Researcher: The target is a putative pterin-4-alpha-carbinolamine dehydratase from Chromobacterium violaceum: MNLLELSCTPQHGQSPLADNTVKQLLSTLPDWEIVGIELRKTYRFANYHETMAFVNALAWIANQEDHHPDMSVHYNRAVVNFSTHDAGGLTLNDFICAAKTEALFRRP

The starting binder is an antibody Fv, numbered sequentially along each chain: VH: EVQLQQSGPELVKPGASVKVSCKASGYTSDDAIMYWVKQNHGESLEWIAYILVLIDETFYNQKFQGKATVTLDKSSSTAFMHLNSLTSEDSAVYYCARNEGDYQFWGQGTLVTVSA VL: QAVVTQESALTTSPGETVTLTCRSSTGAVTTGNGSNWVQEKPDHLFSGLIGVTNKRSPGVPARFSGSLTGDKAVLTITGAQTEDEAIYFCALWIGNDKVFGGGTKLTVL

Here is the predicted structure of the unmutated complex.
Amino acid sequence: MNLLELSCTPQHGQSPLADNTVKQLLSTLPDWEIVGIELRKTYRFANYHETMAFVNALAWIANQEDHHPDMSVHYNRAVVNFSTHDAGGLTLNDFICAAKTEALFRRP
Amino acid sequence: EVQLQQSGPELVKPGASVKVSCKASGYTSDDAIMYWVKQNHGESLEWIAYILVLIDETFYNQKFQGKATVTLDKSSSTAFMHLNSLTSEDSAVYYCARNEGDYQFWGQGTLVTVSA
Amino acid sequence: QAVVTQESALTTSPGETVTLTCRSSTGAVTTGNGSNWVQEKPDHLFSGLIGVTNKRSPGVPARFSGSLTGDKAVLTITGAQTEDEAIYFCALWIGNDKVFGGGTKLTVL
């Protein structure tokens, strides 16, 4: 996947992506949705151990990319939200990190 | 402000191939979608393929899988569409169009005529 | 295959407000369908009027506006002019497909 080969870059002063571009980038990510100005997915697990293992691995990726999600962490699920607040919406970074999150989940 | 210039008309024999070009001029960015569209003899428009420029990923209408191949040269802002194994049913006017951000621009069209 | 439906023809007069509609066979048209309006004038001259939902392209007169009303996308021409006589296509994103309607022929008398 082309998104997995990319790295997040600083988005200082950049406008959010056009609506058409967001729509088509979203089509490459299974079960992700747009909620307001956020890119969101809920990941589900068997137990808290698996949930926290995923959350910690995602935190590592977010730190490497210097682009971090907002998360709600529960016993058996994690709600992951990406947005670029400085741009006032979604940027390529949000989609890069969503793709890397998806790749992490698919390698249990 | 974005202008799309397509290559000239083509007259070709059945079984041949054709390559249509579409050069974008003016301000362009990677936050864009390039389309190819077919119009049959004054009938409705039919999308062929589009390129999501930001990640250089191409999507095809299933009807044109194996018929059309589209590419984009970002350095020259020129898109290409290759049509193979032409038949009389491929005779049409072919357009490129570009969404630059949320604005849309169209080329002038390229007439392709397949004649025995 | 999803079908996008438009009025085949409409007639209006200079100065009147006319509304063109665009419906999807798959359900209500939303912002996710990225509705797009294109004008075709004689000699196959295409101009993008509304690139997505309500975003008017540069140089397009302010009398053209795009919106969503009820279950459909709408192009409104407020104060139609004789040069607005043309064929108007809508297109919708449905999944990964860019689906065009059949076009509305607008006559201005």

Modeller: Every structure and binding outcome here is a prediction, with no measured affinity behind it.

Researcher: Could heavy-chain N99D cost the binder some of its grip on the target?

Modeller: No, the predicted grip tightens. In CDR-H3, the asparagine only grazes target N20, a helix residue, whereas the aspartate hydrogen-bonds to it. A carboxylate is a good acceptor for an amide's hydrogens, which may explain the gain. A backbone hydrogen bond also appears between heavy-chain D56 and target N2. This mutant becomes the reference, the design that further substitutions are made in and compared with.

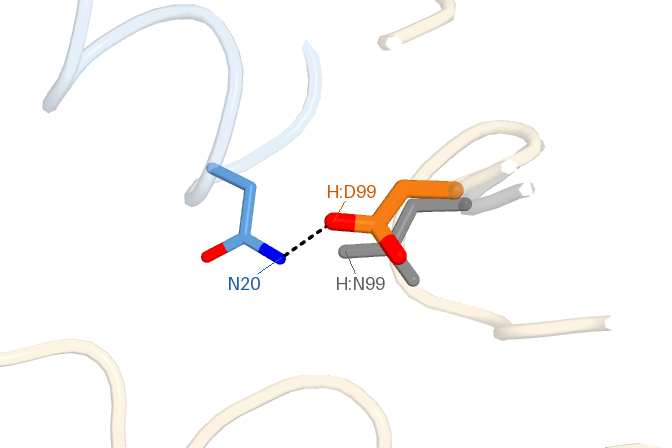
Heavy-chain N99D beside target N20, with the old side chain gray, the new one orange and the target's residues blue. Here and below, any dashes link polar atoms that lie close in one sampled model; a bond that most other predictions lack is treated as absent in the text.

Researcher: Tell me whether heavy-chain Y50W leaves binding better or worse than the reference.

Modeller: Worse, as modelled. This CDR-H2 tyrosine lies against target Q24 and hydrogen-bonds to it. Tryptophan keeps the packing but loses the bond, and its larger ring may fit less easily. The reference stands.

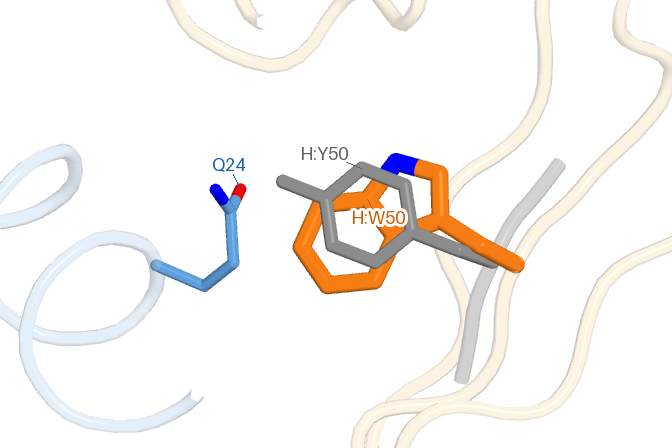
Heavy-chain Y50W beside target Q24.

Researcher: Tell me whether heavy-chain Y50L and L52I together affect binding.

Modeller: They seem to: predicted binding improves. Within CDR-H2, leucine 50 still meets target Q24, and isoleucine 52 keeps the contacts with target Q24 and L25. The tyrosine's hydrogen bond goes, as does one from light-chain N96 to target S27, so the contacts don't explain the gain. The pair may fit the helix better, but neither substitution can take the credit alone. Both enter the reference.

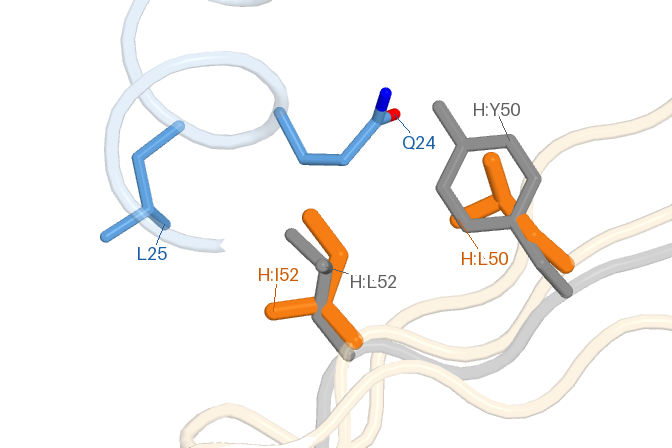
Heavy-chain Y50L and L52I with target Q24 and L25.

Researcher: Could heavy-chain L50W loosen the binder's hold?

Modeller: Yes, the modelled hold loosens. Both side chains rest on target Q24. The mutant even adds a contact from heavy-chain D31 to target T21 and restores the bond from light-chain N96 to target S27. Tryptophan now trails both tyrosine and leucine, which suggests that its bulk is the trouble. Leucine stays.

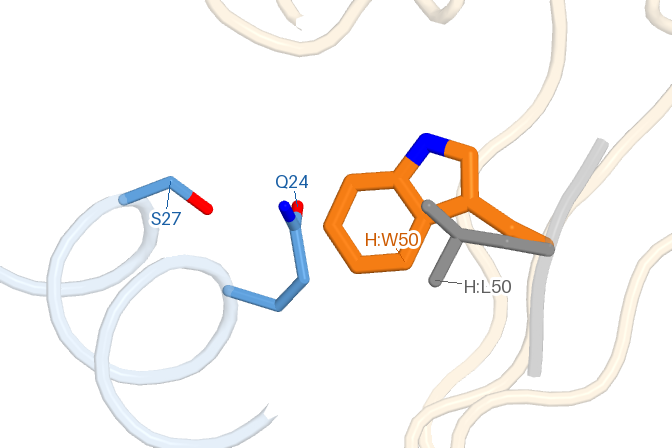
Heavy-chain L50W with target Q24 and S27.

Researcher: Does light-chain G95R leave binding better or worse than the reference?

Modeller: Neither; predicted binding looks about equal. This CDR-L3 position makes no lasting contact with the target as glycine or as arginine, so the added positive charge has no evident partner there. The reference keeps glycine.

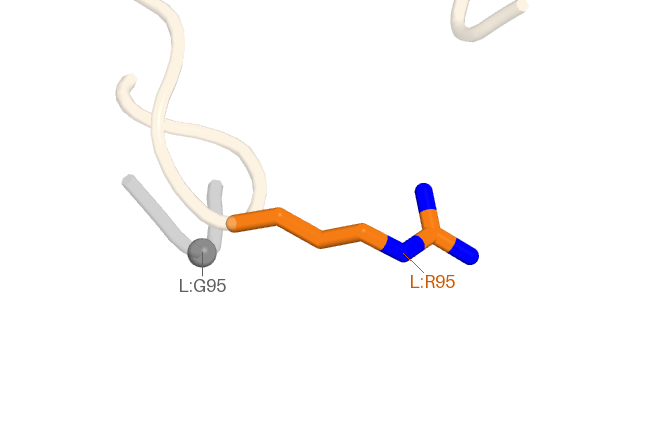
Light-chain G95R, with no target residue near enough to draw.

Researcher: Tell me whether light-chain G95E affects how the binder binds.

Modeller: It doesn't appear to in the predictions. Glutamate, like glycine, forms no consistent contact with the target. With opposite charges both tolerated, the position probably lies outside the working interface. The reference is unchanged.

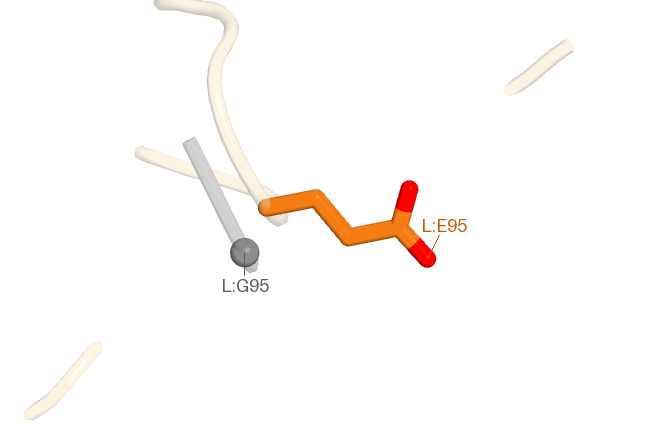
Light-chain G95E, with no target residue within drawing range.

Researcher: Could light-chain G34F cost the binder some grip?

Modeller: No, the grip is predicted to tighten. Glycine at this CDR-L1 position has no stable contact with the target, while phenylalanine reaches target D19 and K23. Both are charged, but a ring can lie against the carbon portions of such side chains, especially lysine's long stem. That added packing probably accounts for the gain, and the substitution joins the reference.

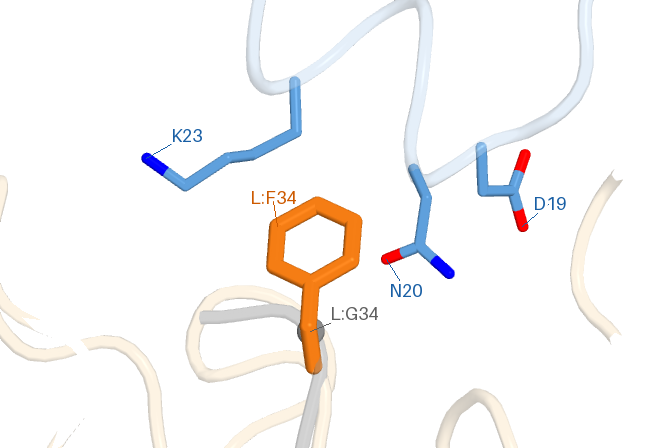
Light-chain G34F with target D19, N20 and K23.

Researcher: Tell me whether light-chain K55R binds better or worse than the reference.

Modeller: Neither; computed binding is about level. Lysine and arginine in this CDR-L2 position each form a salt bridge with target D19, so either positive group seems to serve. Light-chain F34 also picks up a contact with target N20, without evident benefit. Lysine is retained.

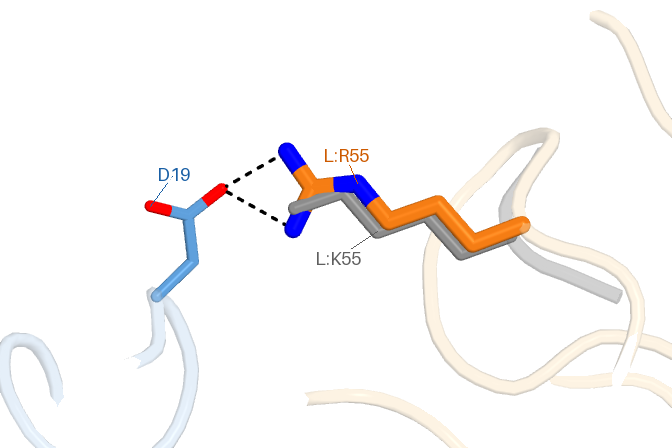
Light-chain K55R beside target D19.

Researcher: Does light-chain W93S affect binding?

Modeller: It doesn't appear to, as modelled. The CDR-L3 tryptophan sits against target K23 and Q24, while serine touches only K23. Losing so large a ring with little effect suggests that its contact with Q24 is dispensable, perhaps because the heavy chain also covers that residue. The reference keeps tryptophan.

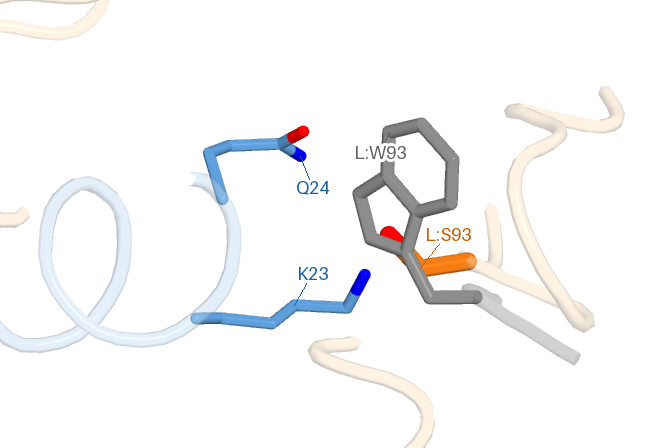
Light-chain W93S with target K23 and Q24.

Researcher: Could heavy-chain D31N weaken the binder's grip?

Modeller: Yes, the predicted grip loosens sharply. This CDR-H1 aspartate nestles against target loop residues L17 and A18, and hydrogen-bonds to the backbone of A18 and to target T21. The mutant cannot be placed reliably on the target, so its contacts are unknown. Asparagine has nearly the same shape, but removes the charge and swaps an acceptor oxygen for a donor group. I infer that this site needs the carboxylate, and aspartate stays.

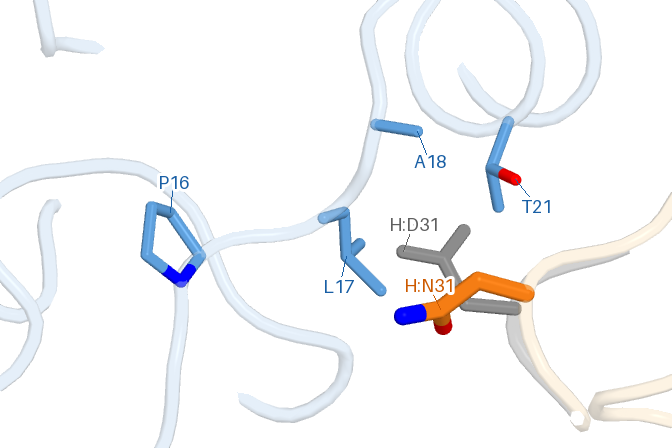
Heavy-chain D31N with target P16, L17, A18 and T21.

Researcher: Is binding better or worse than the reference with light-chain N96S?

Modeller: Neither; the two are predicted to bind about equally. In the reference, this CDR-L3 asparagine only brushes target K23 and S27, and serine makes no persistent contact. There seems to be little to lose here. The substitution is not carried forward.

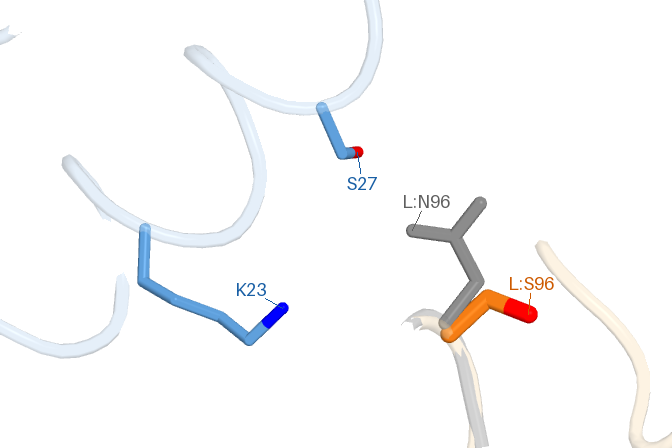
Light-chain N96S with target K23 and S27.

Researcher: Tell me whether heavy-chain I52R affects binding.

Modeller: It seems to: predicted binding weakens greatly. The CDR-H2 isoleucine presses against Q24 and L25 on the target helix. With arginine, no trustworthy arrangement of the complex emerges, so there are no new contacts to compare. A long, charged side chain plausibly suits this partly nonpolar patch poorly. Isoleucine remains.

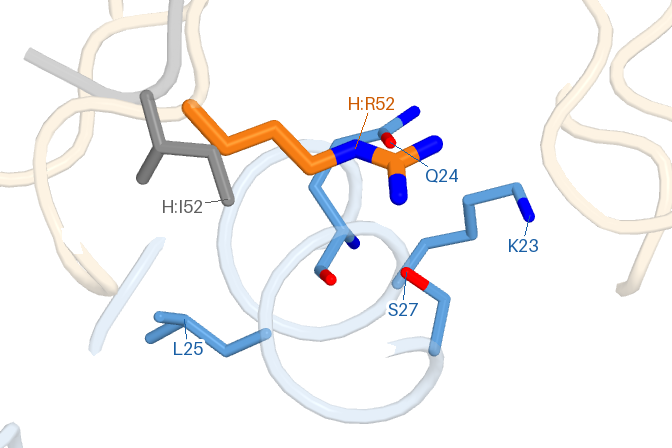
Heavy-chain I52R, with the mutant laid onto the reference's pose, near target K23, Q24, L25 and S27.

Researcher: Could heavy-chain I33V together with light-chain V52L cost the binder some of its hold?

Modeller: Yes, the modelled hold loosens a great deal. In CDR-H1, isoleucine 33 spans target N20 and Q24, while the shorter valine reaches only N20. In CDR-L2, valine 52 skims target N20, while the longer leucine leans on target D19.

The binder also shifts. Heavy-chain L50 trades target Q24 for N20, heavy-chain I52 trades target L25 for T21, heavy-chain D31 loses its packing against target A18, and heavy-chain F59 meets target Q24. Shortening one side chain while lengthening another may unseat the binder, but the two effects can't be separated. Neither substitution is kept.

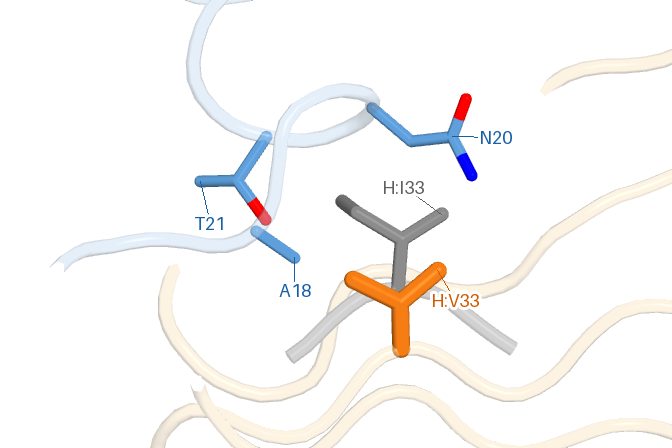
Heavy-chain I33V, with the reference laid onto the mutant's pose, near target A18, N20 and T21.

Researcher: Tell me whether heavy-chain L50F leaves binding better or worse than the reference.

Modeller: Worse, by prediction. Phenylalanine contacts target Q24 just as leucine does, so the contacts alone give no reason. Taken with the tryptophan mutants, it suggests that this CDR-H2 position accommodates a smaller aliphatic side chain more readily than a rigid ring. The reference keeps leucine.

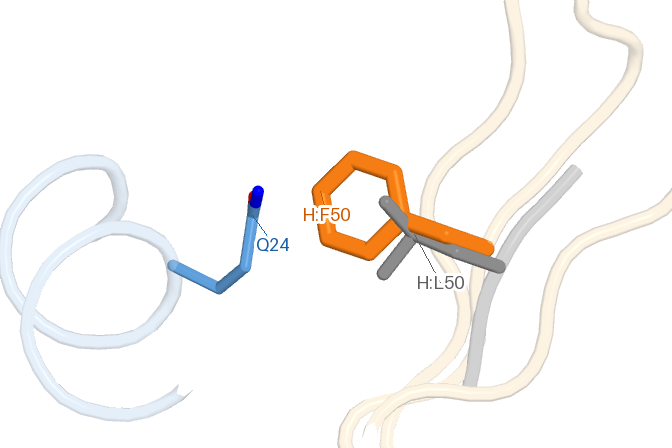
Heavy-chain L50F beside target Q24.

Researcher: Does heavy-chain I52T affect how the binder binds the target?

Modeller: It seems to: computed binding is much weaker. Threonine keeps this CDR-H2 position's contact with target Q24 but loses target L25, and the hydrogen bond from heavy-chain D99 to target N20 disappears too. Threonine branches like isoleucine but is shorter and polar. Together with the arginine result, that points to a need for a hydrophobic side chain that reaches L25. The reference stands.

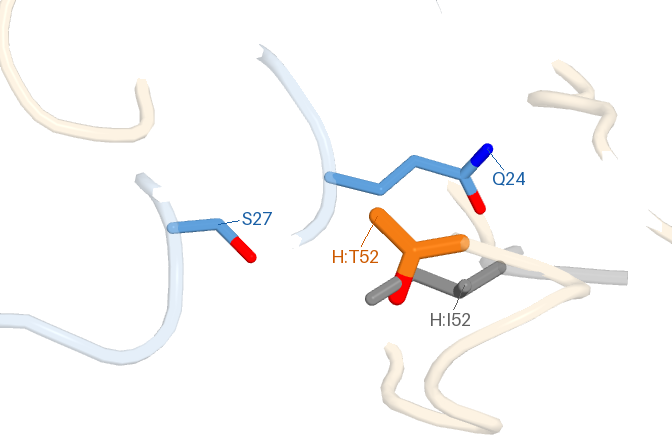
Heavy-chain I52T, with the reference laid onto the mutant's pose, near target Q24 and S27.

Researcher: Which design comes out best overall?

Modeller: The one carrying heavy-chain Y50L, L52I and N99D with light-chain G34F. It is predicted to bind far better than the starting design, and its interface is modelled with confidence. Its sequence is: VH: EVQLQQSGPELVKPGASVKVSCKASGYTSDDAIMYWVKQNHGESLEWIALIIVLIDETFYNQKFQGKATVTLDKSSSTAFMHLNSLTSEDSAVYYCARDEGDYQFWGQGTLVTVSA VL: QAVVTQESALTTSPGETVTLTCRSSTGAVTTGNFSNWVQEKPDHLFSGLIGVTNKRSPGVPARFSGSLTGDKAVLTITGAQTEDEAIYFCALWIGNDKVFGGGTKLTVL

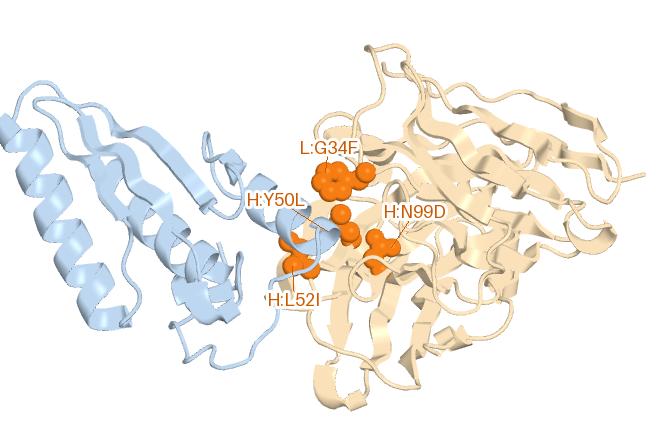
The whole final complex, with the target pale blue, the binder pale orange and the side chains that differ from the start as orange spheres.

Researcher: What does this target want from a binder?

Modeller: The predictions favor a binder that covers the target's L17 and A18 loop and the helix from D19 to T28, mostly with its heavy chain. They favor aspartate over asparagine at heavy-chain 31, bonding to the target's A18 backbone and T21, and at heavy-chain 99, bonding to target N20. Against target Q24 and L25, they favor medium-sized hydrophobic side chains, with leucine and isoleucine paired at heavy-chain 50 and 52. Phenylalanine at light-chain 34 extends the packing to target D19 and K23, and either lysine or arginine at light-chain 55 pairs with D19.

Heavy-chain L54 and I55 also meet target leucines, and heavy-chain D102 hydrogen-bonds to target D19 and N20, though no mutant tests them. Light-chain 93, 95 and 96 tolerate the substitutions tried.

The predictions argue against asparagine at heavy-chain 31, tryptophan or phenylalanine at heavy-chain 50, charged or small polar side chains at heavy-chain 52, and combining heavy-chain I33V with light-chain V52L.